How can a binder grip a surface where a small nonpolar patch sits among charged side chains? The patch calls for greasy contacts, while the charges around it penalize any polar group left without a partner. This is the problem posed by the target, an EthD domain-containing protein from Pseudomonadota. The binder is a nanobody, a single antibody domain that reaches out with three loops, CDR1 to CDR3. Everything here, structures and outcomes alike, is computed; nothing has been measured.

Target sequence: MYFIVSYRRAPGMRFDSRYYVEQHIPLVEKTWKPFGLDYIDAFFPSREDSDVIVVAMCRFKDRAALDAALAAEETAIIMADIEKYTDGEPDRHVTEVFQLSR

Starting nanobody sequence: QVQLQESGGGLVQPGGSLRLSCAASGSVDSIYFVGWYRQPPGKQREWVATIFVKGRKVYADSVKGRFAISRDNAKNTVYLQMNDLKPEDTAVYYCNALTPSEDSWGQGTQVTVSS

Modelled complex:
């Protein structure tokens, strides 16, 4: 199961990519690991003119783990940290893994 | 699916108070958290406060001590009590709920704080 968070460029928007990678993502990993988070991959576009800043893919072992993490009171710590690196609004997606050959 | 309807906005003088309501309907049992956001004139939408399904509350630094989020589960309604309002609190306020199927938004309610 994946929880996907993305940020898109907007005029005047602040996004501190260094804080995001060095502080925010480690905080998310530490907070969600007890809830069955497997890993987080953050994808930054290779081109500077992209309208996407970053896509973070948070992989959970199963649906119950993802539900528990999103509902957890500890997740408030992650939410409060967002304003430290951006004044932008995240796009959030709860997704299922689809397999073409099963 | 979850539908959200905000209400309670209006015109208020600085130092005044308002209480916003976000009534939820539909598949409300699956909500992870409900948040309030606001969009000031000419600015992008910004986070204000969130209440988690288990009751934990979290606030943006700019509103701590002045705003209080709460929930009435019997009415499926989340409230934002706004005290000591300032001109910079002027915005359209949006309610947001995250569920397994979608990230749902209301249509917004206008709050205007003018001297």
């Amino acid at each position: 199961m994946y929880f996907i968070v993305s940020y898109r460029r907007a005029p005047g928007m602040r996004f501190d990519s260094r804080y995001y990678v060095e502080q925010h993502i480690p905080l998310v990993e530490k907070t969600w690991k007890p809830f069955g988070l497997d890993y987080i991959d953050a994808f930054f576009p290779s081109r500077e003119d992209s309208d996407v800043i970053v896509v973070a893919m948070c992989r959970f072992k199963d649906r119950a783990a993802l539900d528990a993490a999103l509902a957890a009171e500890e997740t408030a710590i992650i939410m409060a940290d967002i304003e430290k690196y951006t004044d932008g609004e995240p796009d959030r997606h709860v997704t299922e893994v689809f397999q073409l050959s099963r | 699916q979850v539908q959200l309807q905000e209400s309670g906005g209006g015109l208020v003088q600085p130092g005044g108070s308002l209480r916003l309501s976000c009534a939820a309907s539909g598949s409300v049992d699956s909500i992870y958290f409900v948040g309030w956001y606001r969009q000031p004139p000419g600015k992008q939408r910004e986070w204000v406060a969130t209440i988690f399904v288990k009751g934990r509350k979290v606030y943006a630094d700019s509103v701590k001590g002045r705003f209080a989020i709460s929930r009435d589960n019997a009415k499926n309604t989340v409230y934002l009590q706004m005290n000591d309002l300032k001109p910079e609190d002027t915005a359209v306020y949006y309610c947001n709920a995250l569920t397994p199927s979608e990230d749902s938004w209301g249509q917004g309610t206008q709050v205007t704080v003018s001297s």

Residues are numbered sequentially along each chain. Which parts of the target does the starting design meet? Its CDR1 and CDR2 lie mainly over target helices, around Leu70, Ala71, Ala76 and Met79, with the acids Asp67, Glu73 and Glu83 close by. CDR3 reaches Arg63, Leu70 and the strand residues Phe3 and Arg92. In the framework, binder Arg45 forms a salt bridge with target Glu89. Each mutant below starts from the running best, and its mutations are carried forward only if it is predicted to do better.

## Mutant 1: F52E

Does the F52E variant enhance predicted binding of the nanobody to the target?

Result: No, it is predicted to reduce binding by a large margin. Phe52, in CDR2, packs on target Thr75, Ala76 and Met79. Glu52 has no reliably modelled position. A likely reason is that a charged side chain suits this largely nonpolar contact poorly, with target Glu73 also nearby.

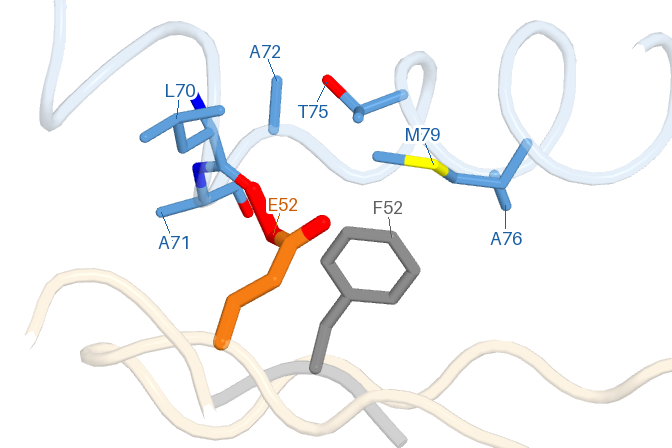
Close-up of F52E, with the old side chain in gray, the new one in orange and target residues, including Thr75, Ala76 and Met79, in blue. Here and below, any dashes link polar atoms that lie close in one sampled model; some don't hold up in repeat predictions, and the text doesn't count them.

## Mutant 2: T99I

True or false: relative to the running best, T99I would favor predicted binding to the target.

Result: False; it is predicted to disfavor binding strongly. Thr99, in CDR3, only grazes target Val94, and so does Ile99. Elsewhere, binder Arg45 gains packing on target Glu89. These contacts do not explain so large a drop.

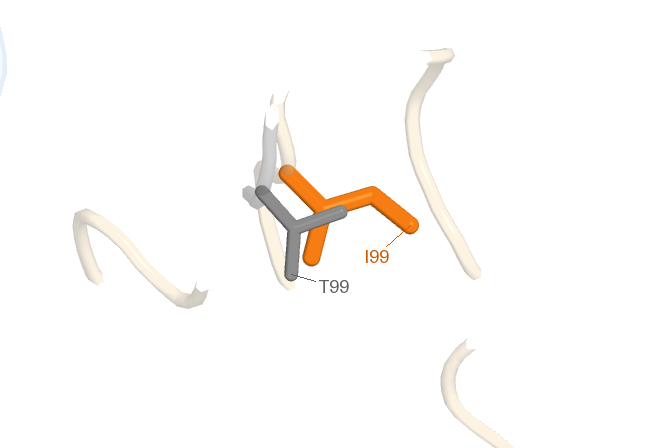
Close-up of T99I, where no target residue is close enough to be drawn.

## Mutant 3: Y32I/R56Y

Does Y32I/R56Y undermine what the running best is predicted to do well against the target?

Result: Yes, it is predicted to undermine it badly. In CDR1, Tyr32 hydrogen-bonds to target Asp67 and packs on Asp67 and Leu70. In CDR2, Arg56 packs on target Glu73 and Ala76. Neither replacement is placed with confidence. Isoleucine cannot replace tyrosine's hydrogen bond, and tyrosine lacks arginine's charge beside Glu73, but the pair cannot show which change matters more.

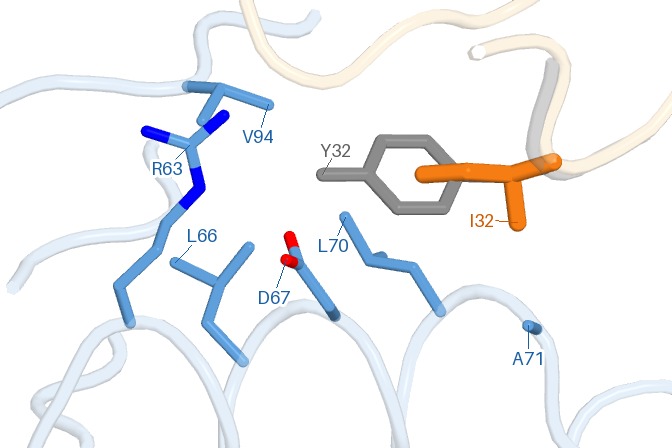
Close-up of Y32I laid onto the earlier design's pose, with target Asp67, Leu70 and Ala71 among the residues drawn.

## Mutant 4: L98F

Is the L98F variant predicted to be a stronger or weaker binder than the running best?

Result: Weaker, by a large predicted margin. Leu98, in CDR3, packs on target Phe3, Leu70 and Arg92. Phe98 is still nonpolar, yet its position is uncertain in the model. Perhaps the bulkier ring does not fit the space leucine fills.

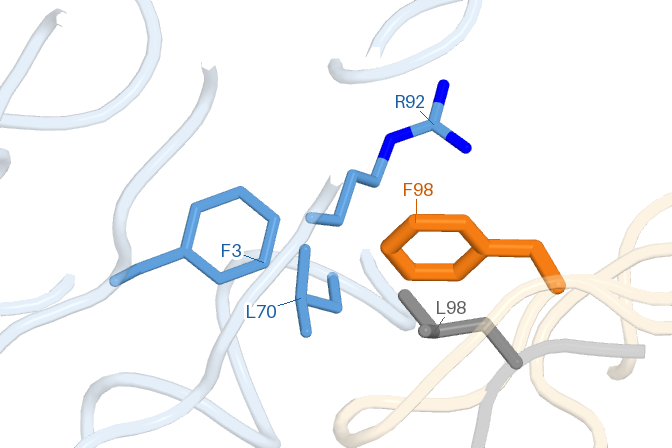
Close-up of L98F beside target Phe3, Leu70 and Arg92.

## Mutant 5: F33T

Estimate whether F33T improves, impairs, or maintains binding.

Result: It likely impairs binding, and the predicted loss is large. Phe33, in CDR1, packs on target Met79. Thr33 has no dependable modelled contact. Threonine is smaller and more polar, so it probably offers Met79 much less nonpolar surface.

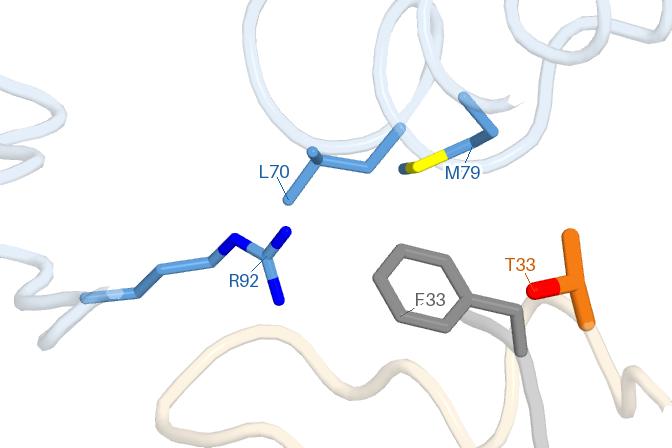
Close-up of F33T beside target Leu70, Met79 and Arg92.

## Mutant 6: P100D

Will P100D let the binder engage the target more strongly, as predicted?

Result: No, less strongly, though the predicted loss is smaller than for the mutants above. Pro100, in CDR3, packs on target Arg63. Asp100 instead forms a salt bridge with Arg63. The model also adds a hydrogen bond from binder Asn96 to target Arg92, a backbone-to-backbone one between binder Ser101 and target Val94, and packing of binder Arg45 on target Glu89. The contacts look richer, so they do not explain the result.

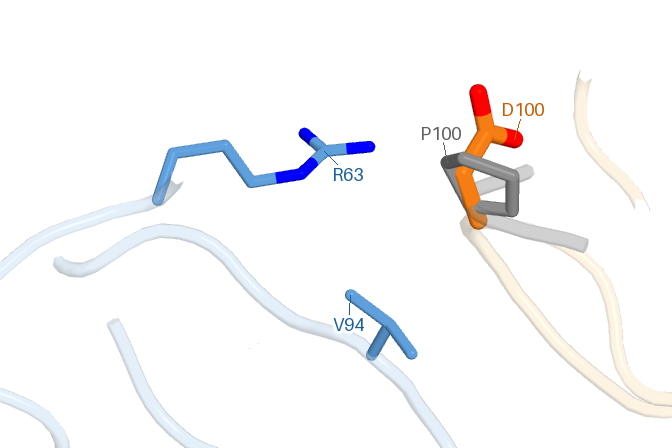
Close-up of P100D beside target Arg63 and Val94.

## Mutant 7: F52Y/G55S

Does the F52Y/G55S variant enhance predicted binding of the nanobody to the target?

Result: No, it is predicted to reduce binding greatly. Both positions are in CDR2: Phe52 packs on target Thr75, Ala76 and Met79, while Gly55 makes only slight contact with Glu73. Neither new side chain is confidently placed. Tyrosine's added hydroxyl may be unwelcome in a mostly nonpolar contact, but G55S could also contribute.

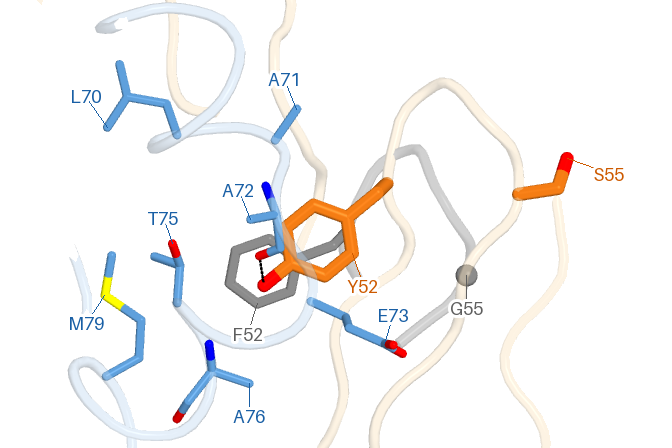
Close-up of F52Y/G55S, with target Glu73, Thr75, Ala76 and Met79 among the residues drawn.

## Mutant 8: R56Y/V58R

True or false: relative to the running best, R56Y/V58R would favor predicted binding to the target.

Result: False; it is predicted to disfavor binding strongly. In CDR2, Arg56 packs on target Glu73 and Ala76, and Val58 packs on Ala76, Met79 and Ala80. Both replacements lack a trustworthy position. The pair removes a positive charge near Glu73 and puts one where a small nonpolar side chain had been, a plausible but unseparated pair of costs.

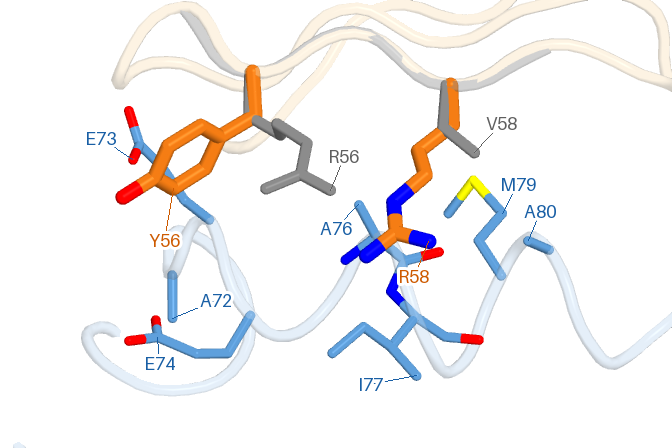
Close-up of R56Y/V58R laid onto the earlier design's pose, with target Glu73, Ala76, Met79 and Ala80 among the residues drawn.

## Mutant 9: P100K

Does P100K undermine what the running best is predicted to do well against the target?

Result: No, it builds on it: predicted binding improves, and P100K is carried forward. Pro100 packs on target Arg63, whereas Lys100 makes a hydrogen bond to Arg63 through its own backbone. The lysine side chain has no listed contact, so why lysine in particular helps remains open.

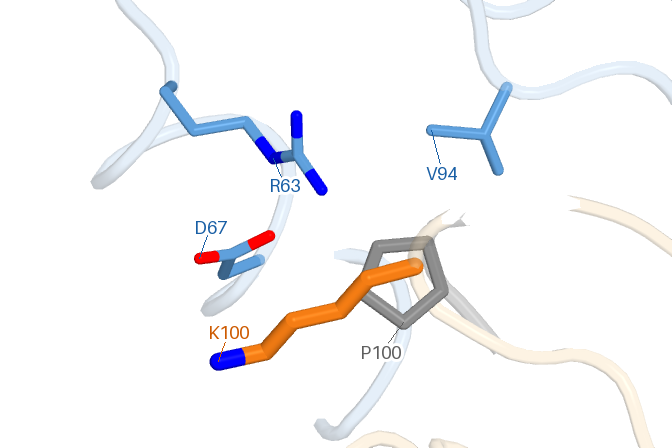
Close-up of P100K beside target Arg63, Asp67 and Val94.

## Mutant 10: F33I/S101T

Is the F33I/S101T variant predicted to be a stronger or weaker binder than the running best?

Result: Weaker, by a large predicted margin. In the running best, Phe33 of CDR1 packs on target Met79 and Arg92, and Ser101 of CDR3 lightly touches Val94. The model settles neither replacement. Isoleucine is nonpolar but not aromatic, so losing the ring may matter; S101T could also play a part.

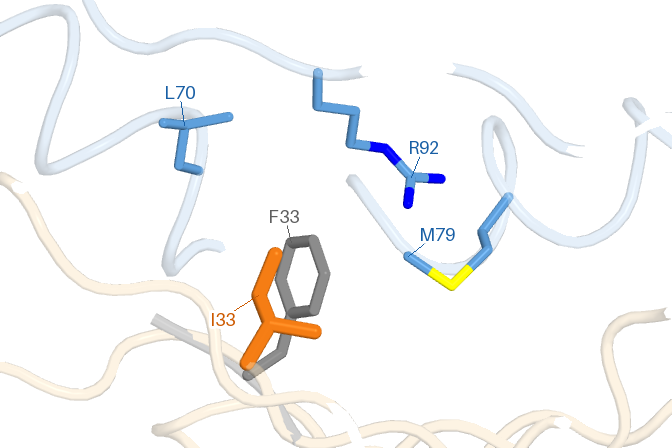
Close-up of F33I laid onto the earlier design's pose, beside target Leu70, Met79 and Arg92.

## Mutant 11: T50V/G55F

Estimate whether T50V/G55F improves, impairs, or maintains binding.

Result: It likely impairs binding, with a large predicted loss. Thr50, in CDR2, packs on target Met79, and Gly55, in the same loop, has slight contact with Glu73. Neither Val50 nor Phe55 is modelled with confidence. Swapping glycine for bulky phenylalanine may crowd the loop, but the mutant does not separate the two changes.

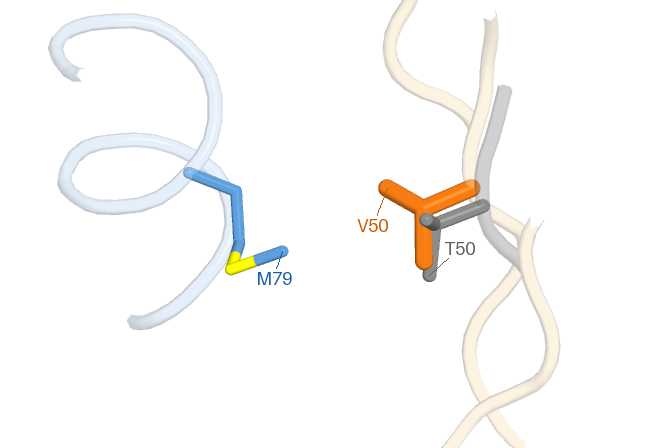
Close-up of T50V beside target Met79.

## Mutant 12: Y32R/F52R

Will Y32R/F52R let the binder engage the target more strongly, as predicted?

Result: No, far less strongly. Tyr32 of CDR1 hydrogen-bonds to target Asp67 and packs on Asp67 and Leu70; Phe52 of CDR2 packs on Thr75, Ala76 and Met79. Neither arginine has a dependable modelled position. Positive charge might seem suited to the nearby acids, but the swap also gives up two aromatic side chains that cover nonpolar surface.

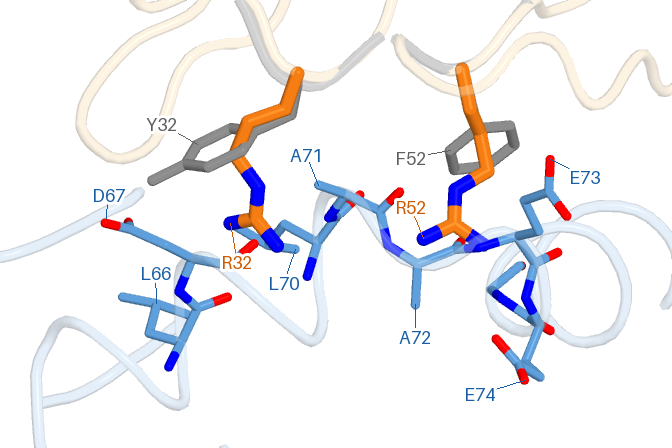
Close-up of Y32R/F52R laid onto the earlier design's pose, with target Asp67, Leu70, Glu73 and Thr75 among the residues drawn.

## Mutant 13: F33P

Does the F33P variant enhance predicted binding of the nanobody to the target?

Result: No, it is predicted to reduce binding by a large margin. Phe33 of CDR1 packs on target Met79 and Arg92, while Pro33 cannot be placed reliably. Proline lacks the aromatic ring and is much smaller, which probably leaves Met79 less well covered.

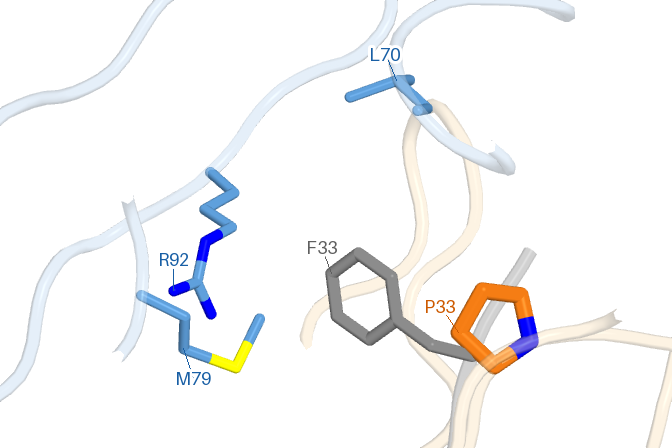
Close-up of F33P laid onto the earlier design's pose, beside target Leu70, Met79 and Arg92.

## Mutant 14: Y32R

True or false: relative to the running best, Y32R would favor predicted binding to the target.

Result: False; it is predicted to disfavor binding strongly. This tests the CDR1 change alone. Tyr32's hydrogen bond to target Asp67 and its packing on Asp67 and Leu70 give way to an arginine with no confident position. Opposite charge near Asp67 is apparently not enough to replace the aromatic ring and its hydroxyl.

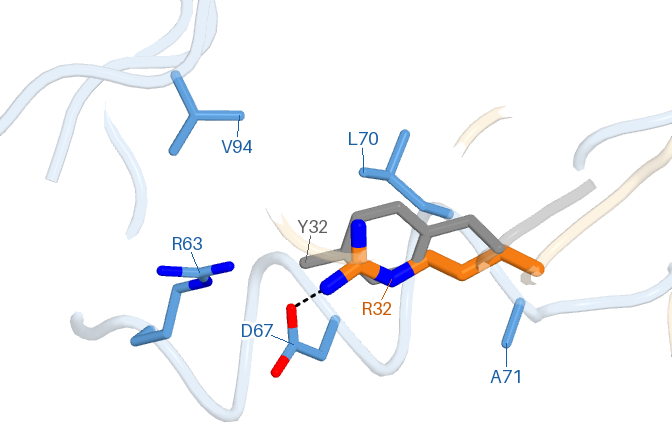
Close-up of Y32R, with target Arg63, Asp67, Leu70 and Ala71 among the residues drawn.

## Mutant 15: Y32F

Does Y32F undermine what the running best is predicted to do well against the target?

Result: Yes, it is predicted to undermine it severely. Phe32 still packs on target Asp67 and Leu70 and adds Ala71, but the hydrogen bond to Asp67 is gone. Since the ring remains and only the hydroxyl is removed, that lost bond is the likeliest reason.

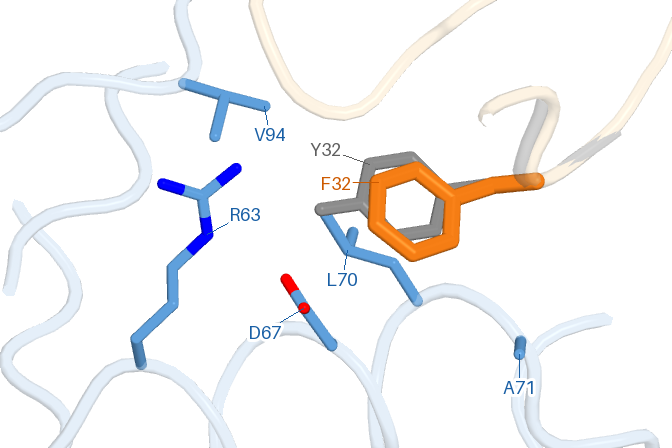
Close-up of Y32F, with target Asp67, Leu70 and Ala71 among the residues drawn.

## Mutant 16: F52L/D103Q

Is the F52L/D103Q variant predicted to be a stronger or weaker binder than the running best?

Result: Stronger, and both mutations are carried forward. In CDR2, Phe52 packs on target Thr75, Ala76 and Met79; Leu52 keeps Thr75 and Met79. In CDR3, Asp103 barely meets Arg92, whereas Gln103 packs on it and hydrogen-bonds to target Asp91. Binder Trp47 shifts its packing from Met79 to Glu83, and binder Asp61 no longer packs on Glu83. Replacing an acid near Asp91 with a neutral amide is a plausible benefit, but the two mutations' shares cannot be separated.

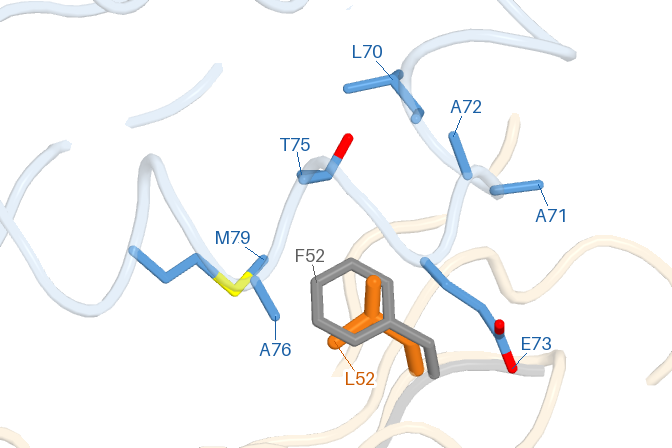
Close-up of F52L, with target Thr75, Ala76 and Met79 among the residues drawn.

## Mutant 17: F33I/Y59F

Estimate whether F33I/Y59F improves, impairs, or maintains binding.

Result: It likely impairs binding, with a large predicted loss. Phe33 of CDR1 packs on target Met79 and Arg92; Ile33 only skims Leu70 and Met79. At CDR2's position 59, contact with Glu83 is slight before and after. Binder Tyr37 loses its hydrogen bond to Arg92, and binder Thr50 and Leu52 lose their packing on Met79. New packing of Leu52 on Ala76 and Lys54 on Glu73 does not make up for this. Loss of the aromatic ring is the likelier cause, though Y59F is not excluded.

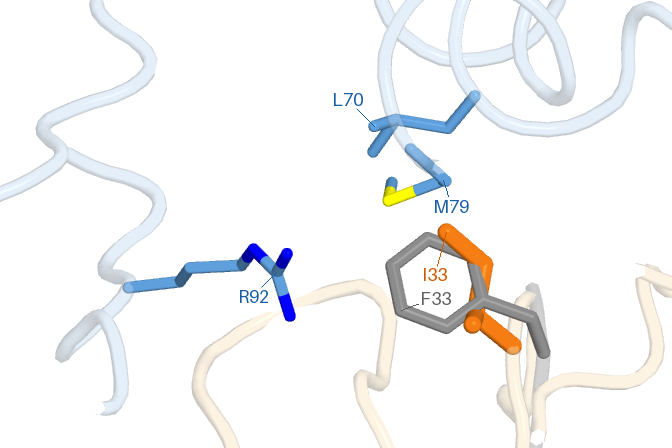
Close-up of F33I beside target Leu70, Met79 and Arg92.

## Mutant 18: L52G

Will L52G let the binder engage the target more strongly, as predicted?

Result: No, less strongly, by a clear predicted margin. Leu52 of CDR2 packs on target Thr75 and Met79, and Gly52 holds no steady contact with the target. Glycine has no side chain to cover this nonpolar surface, which probably accounts for the loss.

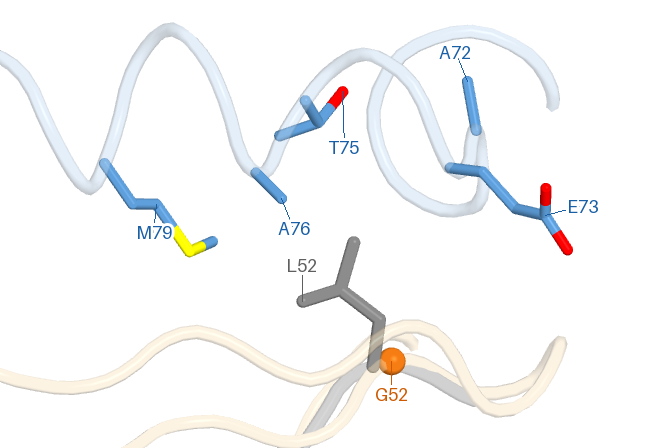
Close-up of L52G, with target Thr75, Ala76 and Met79 among the residues drawn.

## The overall best

Which design finishes ahead? It is the one carrying F52L, P100K and D103Q, predicted to bind far better than the starting design.

Final nanobody sequence: QVQLQESGGGLVQPGGSLRLSCAASGSVDSIYFVGWYRQPPGKQREWVATILVKGRKVYADSVKGRFAISRDNAKNTVYLQMNDLKPEDTAVYYCNALTKSEQSWGQGTQVTVSS

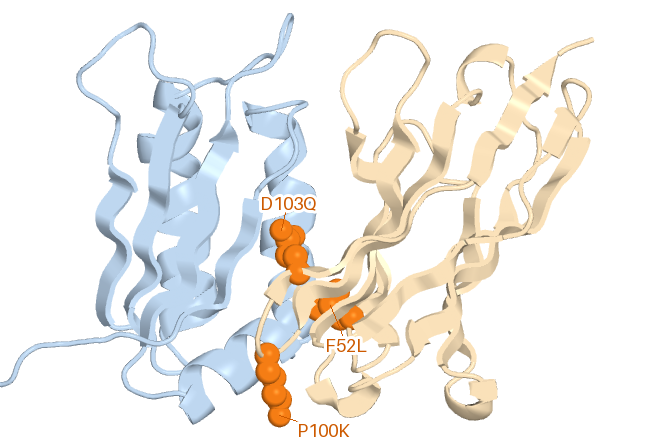
The whole final complex, with the target in pale blue, the binder in pale orange and the side chains that differ from the start, at positions 52, 100 and 103, as orange spheres.

## What this target wants from a binder

Which positions carry the interface? The predictions point most firmly to CDR1. Position 32 favors tyrosine, which offers both a ring for Leu70 and a hydroxyl for Asp67; phenylalanine and arginine each fail alone. Position 33 favors phenylalanine against Met79 and Arg92. Threonine and proline fail alone, and isoleucine fails in two different pairs.

What suits CDR2? Position 52 favors a nonpolar side chain: leucine is accepted alongside D103Q, while glutamate and glycine do worse alone. Keeping Arg56 near Glu73 and Val58 over Ala76, Met79 and Ala80 looks prudent, although both were changed only in pairs.

What suits CDR3? Leucine is favored over phenylalanine at position 98, and threonine over isoleucine at 99, the latter for unclear reasons. At position 100 lysine is favored and aspartate is not, even with a salt bridge to Arg63. Glutamine at 103 looks promising beside Asp91 and Arg92, but its effect was never isolated.

What should be avoided? The predictions warn against charge or lost nonpolar cover at position 52, and against trading away the CDR1 aromatics. They also caution that an added salt bridge or a longer list of contacts does not guarantee a better design.